Client: What surface does the binder cover on this target, the WXG100 family type VII secretion target from Butyrivibrio crossotus?

The target sequence is: MNTTKDISNTVKDLTKTENSITELKRKIKDYQSNINSLWVSNEMKYLNEELDSICRELTDVGMKIADIGDDVLKVVSISK

The starting 65-residue minibinder is: SKIDAIRAEKRRLLRELARATARLEEIDRIVTEEPGGPEAAEAQRQLRNAIELLRRISARLRRVL

The two are predicted to dock like this:
């Protein structure tokens, strides 16, 4: 993966992946809001803590994907 | 090499996404055991759509690099 086309496609795919993670977090938050309006149970505390934790992990993954995109661009720059 | 380090980080992120998928699937199992009406069915669909999107994210990331 060292052609200009391959690198451009990789960066675009990473950006698309980062955007999909943002959309996923929104869908999870929408689901969380929906079940909180439907249920009152001891399990709800566990579910909320898990969903909050999952969203935090996804935020971290998204940031690391952005870092990979930066690293890919640096490899191209150094290779010149 | 830098490419090897990038691929190692990708593998680490894929493991994190797989863990998140498993955690959402456990939540799906728990909520499916509860009786529910039409609003519960909608919530279940929302959760399953999120799980499917996460699987697609993982597949896309796996194909990169």
């Amino acid at each position: 993966m060292n052609t200009t086309k391959d690198i451009s496609n990789t960066v675009k795919d990473l950006t698309k992946t980062e955007n999909s993670i943002t959309e996923l977090k929104r869908k999870i938050k929408d689901y969380q809001s929906n079940i909180n309006s439907l249920w009152v149970s001891n399990e709800m505390k566990y579910l909320n803590e898990e969903l909050d934790s999952i969203c935090r992990e996804l935020t971290d993954v998204g940031m690391k994907i952005a870092d990979i995109g930066d690293d890919v661009l640096k490899v191209v720059s150094i290779s010149k | 090499s830098k490419i090897d380090a990038i691929r190692a980080e990708k593998r680490r992120l894929l493991r994190e996404l797989a863990r998140a998928t498993a955690r959402l699937e456990e939540i799906d199992r728990i909520v499916t055991e509860e009786p529910g009406g039409p609003e519960a069915a909608e919530a279940q669909r929302q959760l399953r759509n999120a799980i499917e999107l996460l699987r697609r994210i993982s597949a896309r990331l796996r194909r990169v690099l």

Consultant: Its two helices lie along the target's helices, covering a long hydrophobic strip edged with charged residues, with the target's Trp39 in a loop at one end. All structures and outcomes here are computer predictions, untested by experiment.

Client: Does p.Ile6Thr + p.Glu9Gln in the binder leave binding unchanged?

Consultant: No, predicted binding drops sharply. In the parent, our best design so far, Ile6 rests against the target's Asp71 and Glu9 against its Ile68. The mutant has no reliable placement, so lost hydrophobic bulk and lost charge both remain possible causes.

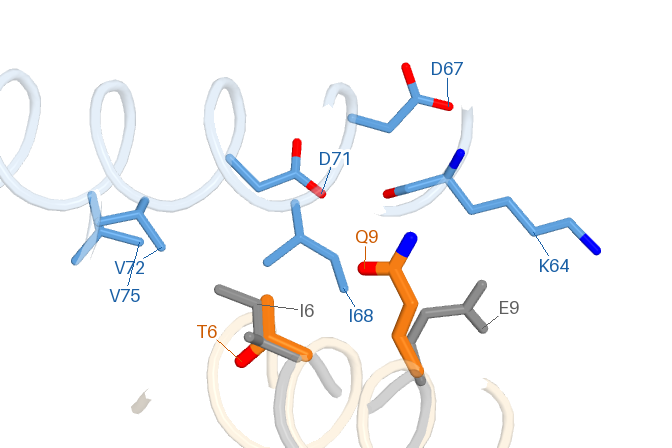
The p.Ile6Thr + p.Glu9Gln mutant is overlaid on the earlier pose near target Ile68 and Asp71, with old side chains gray, new ones orange and target residues blue. Throughout, dashed lines are the polar contacts of just the one model drawn; the text follows the consensus of the predictions, so the two can differ.

Client: Characterise the binding outcome of p.Val31Ala.

Consultant: Predicted binding is greatly improved. Alanine keeps valine's contact with the target's Trp39. Binder Ile27 and Ile30 gain contacts with target Tyr31 and Glu43 respectively, while binder Gln46 loses its packing against Tyr31. A smaller side chain may let the neighbours settle closer. This becomes the parent.

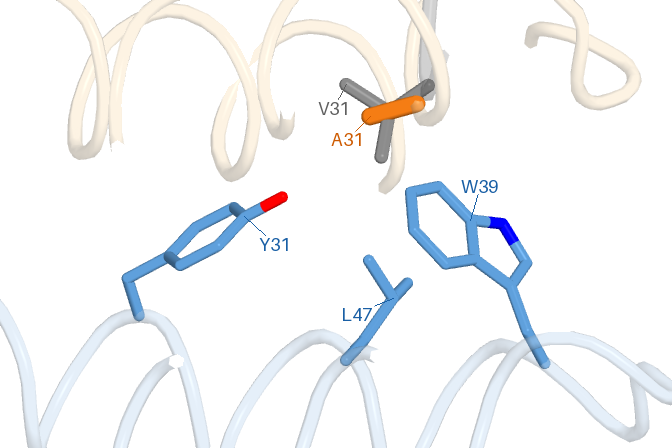
The p.Val31Ala site is shown with target Tyr31, Trp39 and Leu47.

Client: Is p.Leu13Asp harmful or helpful to the complex?

Consultant: Very harmful in the prediction, with no dependable pose. Leu13 lies against the target's Val61 and Lys64. Aspartate might pair with the lysine, but putting a charge against the valine probably costs more.

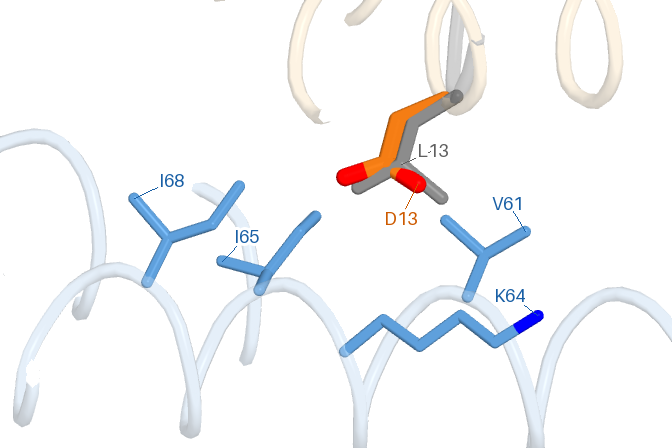
The p.Leu13Asp mutant is overlaid on the earlier pose beside target Val61 and Lys64.

Client: I only have budget for mutants that improve binding. Does p.Ile57Arg qualify?

Consultant: It doesn't; predicted binding falls steeply. Ile57, in the binder's second helix, nestles among the target's Ser20, Ile21 and Leu24. A long, charged arginine probably cannot fit that largely nonpolar patch, and no convincing complex emerges.

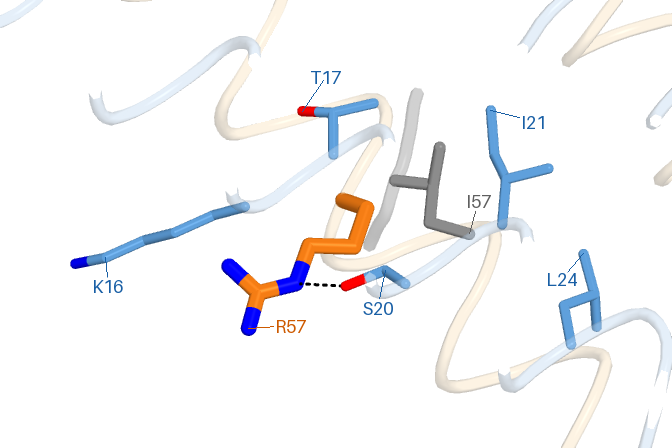
The p.Ile57Arg site is shown with target Ser20, Ile21 and Leu24.

Client: Does p.Glu16Asp + p.Ile27Phe leave binding unchanged?

Consultant: No, modelled binding is far weaker and the pose uncertain. Glu16 touches the target's Val61, near the like-charged Asp60, while Ile27 fits among its Tyr31, Leu47, Glu50 and Leu51. A ring may crowd that pocket, but the shortened acid could also contribute.

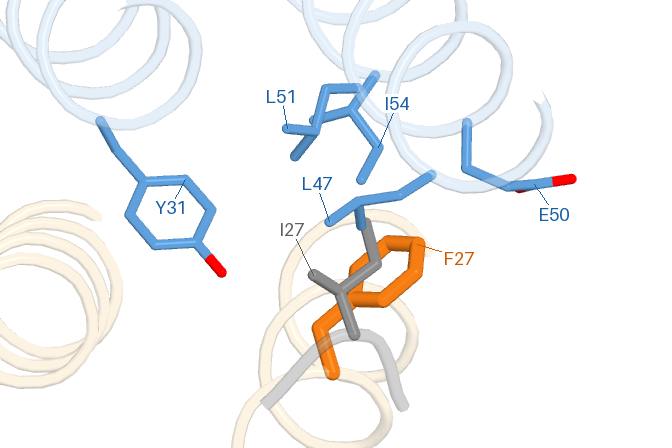
The p.Ile27Phe site is shown with target Tyr31, Leu47, Glu50 and Leu51.

Client: Characterise the outcome of p.Leu47Val.

Consultant: Predicted binding is badly impaired. The binder's Leu47 leans on the target's Tyr31, whereas the mutant docks differently, with Val47 against target Ile68. Valine may be too short to hold the original contact.

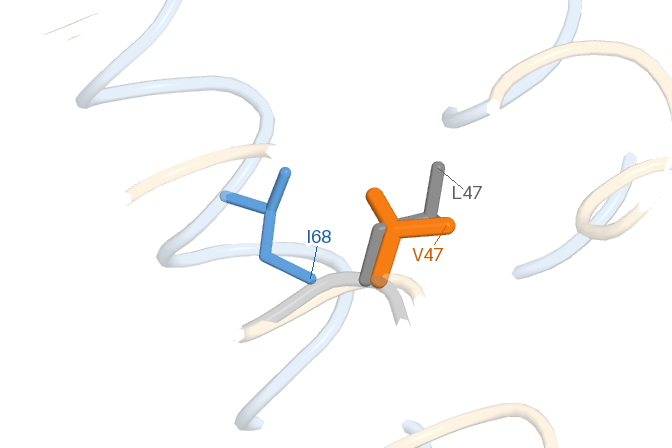
The p.Leu47Val site is shown near target Ile68, with the old binder overlaid on the new pose.

Client: Is p.Thr21Tyr + p.Pro35Phe harmful or helpful?

Consultant: Helpful, with a clear predicted gain. In the binder's loop, Pro35 only grazes the target's Trp39, while Phe35 sits against it. Position 21 has no lasting target contact either way. Binder Ala43 gains target Asn34 and Gln46 regains target Tyr31, though binder Ile30 and Glu39 lose target Glu43 and Leu38. The aromatic pairing is a plausible cause, but neither substitution is tested alone. Both join the parent.

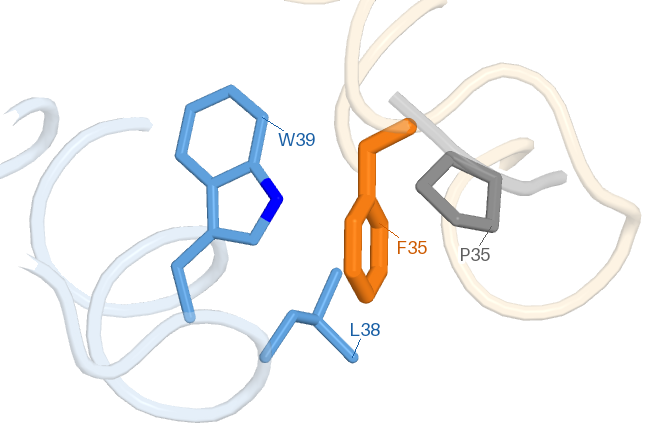
The p.Pro35Phe site is shown with target Leu38 and Trp39.

Client: Does p.Ala8Arg earn a place in my budget?

Consultant: It doesn't; predicted binding is about flat. Neither side chain at this first-helix position engages the target consistently, so the added charge presumably has little to act on. The parent keeps Ala8.

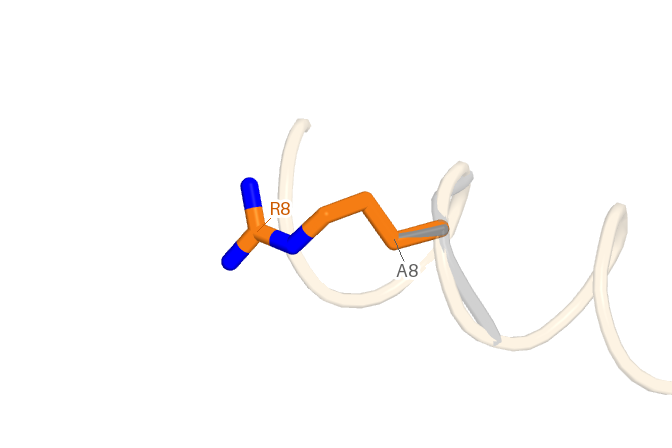
The p.Ala8Arg site is shown, with no target residue near enough to draw.

Client: Does p.Leu13Phe + p.Ala43Ser leave binding unchanged?

Consultant: No, it is predicted to fall a long way. Phe13 adds the target's Ile65 and Ile68 to leucine's partners, but binder Ile6 loses target Asp71 and Val72, and binder Leu17 loses target Val61. Ser43 keeps target Tyr31 but loses Asn34. New contacts elsewhere, a salt bridge from binder Arg19 to target Glu57 and binder Phe35 against target Ile35, do not compensate. The ring may prop the first helix away, though serine could share the blame.

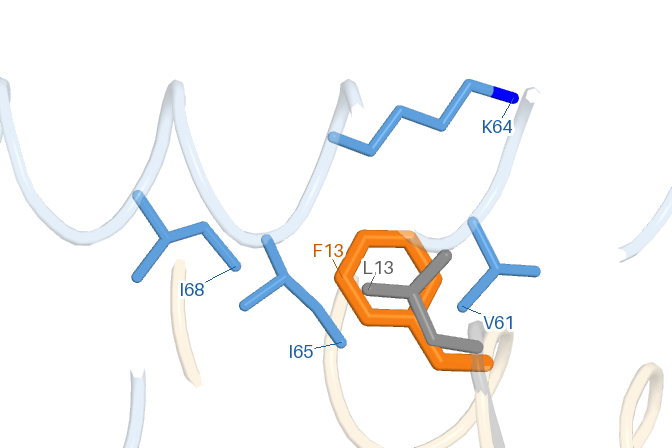
The p.Leu13Phe site is shown with target Val61, Lys64, Ile65 and Ile68.

Client: How would you characterise p.Ile27Leu + p.Arg60Ile?

Consultant: Predicted binding is essentially unchanged. Leu27 keeps the target's Glu50 and Leu51 but loses its Tyr31 and Leu47. Arg60 touches target Lys16 and Thr17 and hydrogen-bonds to Ser20, whereas Ile60 touches only Asp13 and Lys16. Either the lost contacts matter little or the substitutions offset each other. The parent stands.

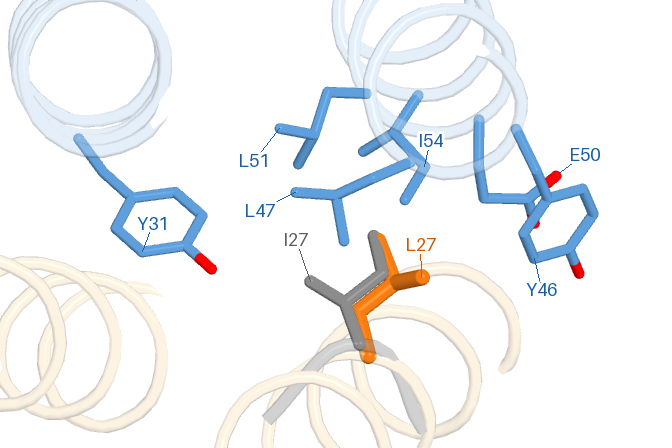
The p.Ile27Leu site is shown with target Tyr31, Leu47, Glu50 and Leu51.

Client: Is p.Leu24Ile + p.Val64Met harmful or helpful?

Consultant: Strongly harmful, as modelled. The binder's Leu24 bridges target Ile28 and Ile54, but isoleucine reaches only Ile54. Binder Leu13 and Ile27 also lose target Val61 and Tyr31. Near the binder's tail, Met64 keeps valine's partners, target Asp13 and Leu14. That points toward the altered branching at 24, without isolating it.

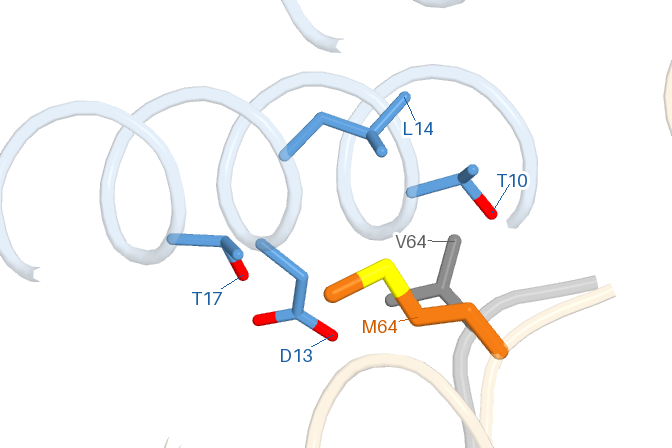
The p.Val64Met site is shown with target Asp13 and Leu14.

Client: Does p.Arg23Leu + p.Gln46Trp qualify for my budget?

Consultant: It doesn't; expected binding plunges, and no trustworthy pose remains. Arg23 forms salt bridges with the target's Glu50 and Glu57, hydrogen-bonds to its Ser53 and lies against its Ile54. Gln46 touches target Tyr31 and hydrogen-bonds to Asn34. Both polar side chains give way to hydrophobic ones, so either loss could matter.

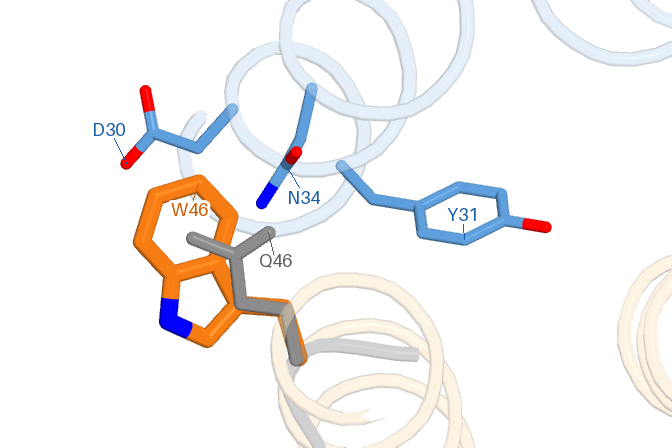
The p.Arg23Leu + p.Gln46Trp mutant is overlaid on the earlier pose, showing position 46 near target Tyr31 and Asn34.

Client: On the current parent, does p.Leu47Val leave binding unchanged?

Consultant: No, predicted binding again drops sharply, this time without a settled pose. Similar results in two backgrounds suggest that leucine's reach to the target's Tyr31 matters.

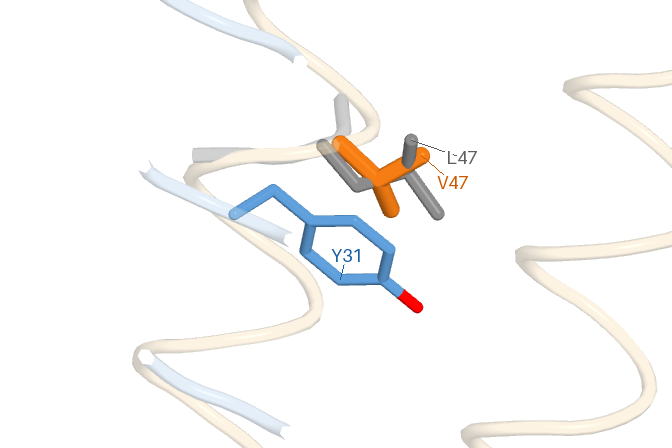
The p.Leu47Val site is shown with target Tyr31.

Client: Characterise the outcome of p.Arg23Thr + p.Ala43Gly.

Consultant: Computed binding is severely impaired, and the placement is unreliable. Threonine cannot bridge the target's Glu50 and Glu57. Glycine removes the methyl group facing its Tyr31 and Asn34 and may loosen the binder's helix. The two effects cannot be separated.

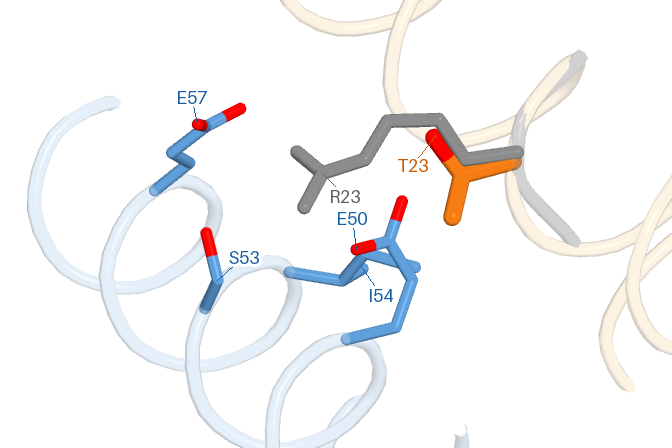
The p.Arg23Thr + p.Ala43Gly mutant is overlaid on the earlier pose, showing position 23 near target Glu50, Ser53 and Glu57.

Client: Is p.Gln46Ala + p.Leu47Lys harmful or helpful?

Consultant: Very harmful, by prediction. Both new side chains still touch the target's Tyr31, but the hydrogen bond from position 46 to its Asn34 disappears, as does binder Ala43's contact with Asn34. Lysine's charge may also suit the ring's surroundings poorly.

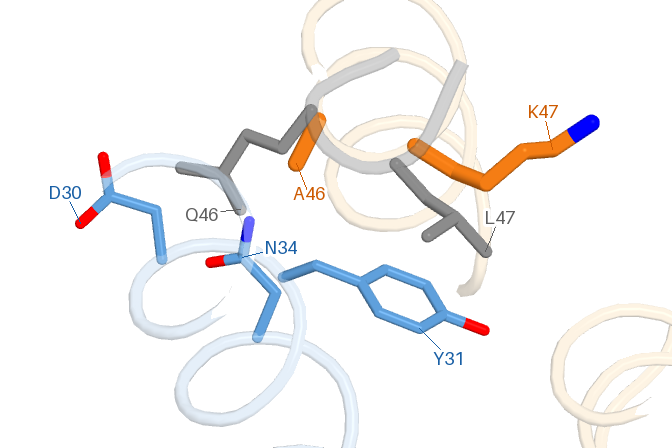
The p.Gln46Ala + p.Leu47Lys sites are shown with target Tyr31 and Asn34.

Client: Should my budget go to p.Leu13Met + p.Ala31Leu?

Consultant: No, predicted binding is far lower. The binder adopts another pose, in which position 13 leaves the target's Val61 and Lys64 for its Leu24, Lys27, Ile28 and Tyr31. The parent's Ala31 only brushes target Tyr31, while Leu31 ends up just touching target Val72. Either substitution could disturb the original fit.

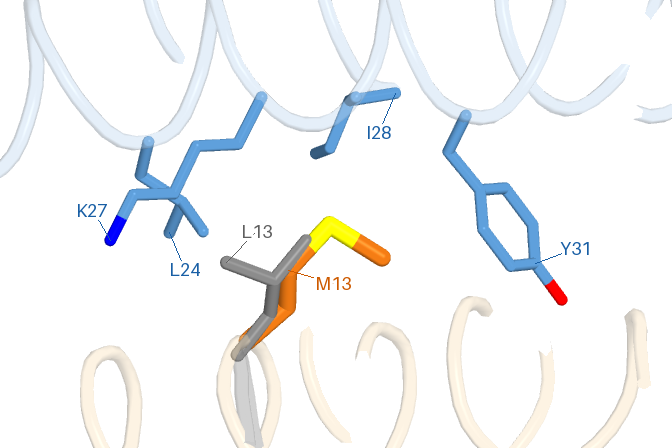
The p.Leu13Met site is shown near target Leu24, Lys27, Ile28 and Tyr31, with the old binder overlaid on the new pose.

Client: Does p.Arg23Val leave binding unchanged?

Consultant: No, modelled binding declines steeply. Valine touches the target's Glu50 and Ile54, but both salt bridges and the hydrogen bond are gone. The pose shifts, and binder Ile6 and Ile27 lose target Val72 and Glu50. Nonpolar contact apparently cannot replace arginine's polar network.

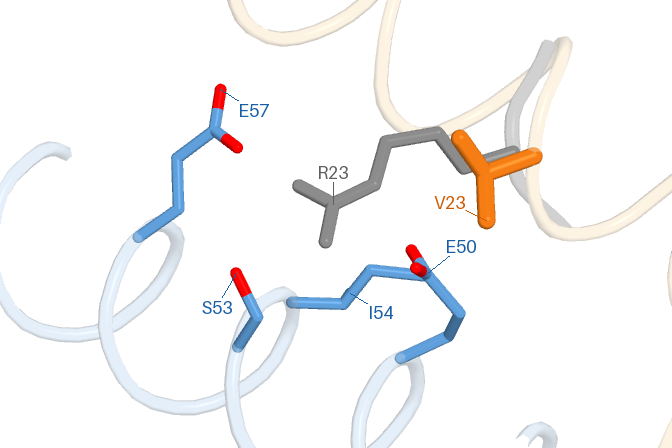
The p.Arg23Val site is shown with target Glu50, Ser53, Ile54 and Glu57.

Client: Characterise the outcome of p.Ala31Ile.

Consultant: Predicted binding is heavily impaired. The binder docks differently, and position 31 moves from the edge of the target's Tyr31 to a glancing contact with its Val72. Since alanine also outperforms valine, the original pose seems to leave little room here.

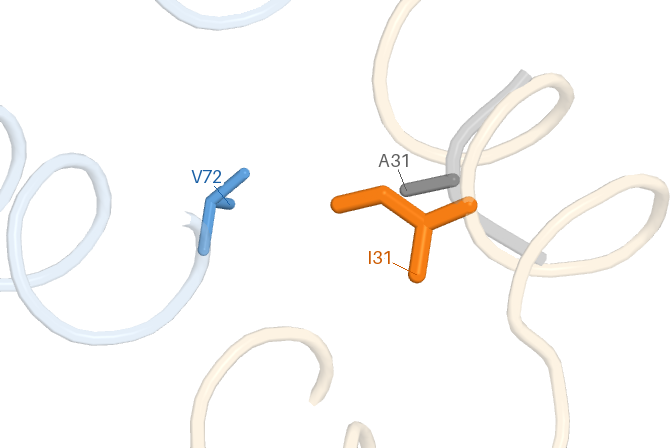
The p.Ala31Ile site is shown near target Val72, with the old binder overlaid on the new pose.

Client: Is p.Arg23Ala harmful or helpful?

Consultant: Very harmful in the prediction, with no credible pose. Alanine has neither the charge nor the length to engage the target's Glu50, Ser53 and Glu57. Together with valine, it suggests that losing arginine alone is enough to undermine the complex.

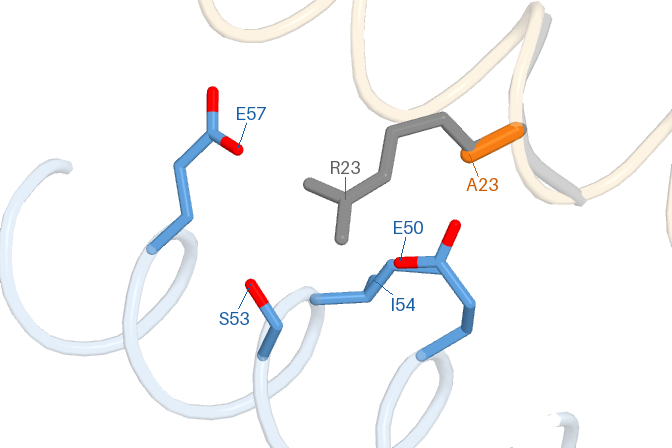
The p.Arg23Ala site is shown with target Glu50, Ser53, Ile54 and Glu57.

Client: Which design is best overall?

Consultant: The one carrying p.Thr21Tyr + p.Val31Ala + p.Pro35Phe. Its interface is confidently modelled, and its predicted binding is far better than the starting design's.

Its sequence is: SKIDAIRAEKRRLLRELARAYARLEEIDRIATEEFGGPEAAEAQRQLRNAIELLRRISARLRRVL

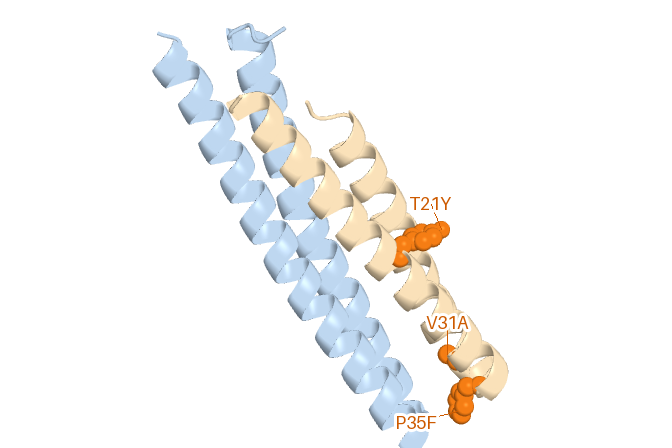
The final complex shows the target in pale blue and the binder in pale orange, with side chains that differ from the start as orange spheres.

Client: What does this target want from a binder?

Consultant: The predictions favor closely fitted aliphatic side chains along its hydrophobic strip: binder Leu13 against target Val61, binder Leu47 against target Tyr31, and binder Ile57 against target Ile21 and Leu24. They also favor arginine at binder position 23, between the target's Glu50 and Glu57, and a small alanine at binder position 31.

Paired substitutions give weaker support for binder Phe35 against target Trp39, and for keeping binder Ile6, Glu9, Leu24, Ala43 and Gln46, with isoleucine or leucine at 27. Binder position 8, and perhaps 60, looks more forgiving.

On the binder, the predictions argue against charge at 13 or 57, shortening Leu47, enlarging Ala31 and removing Arg23. Large rings at 13 or 27 are suspect too, since extra contacts at one site can come with losses along the rest of the helix.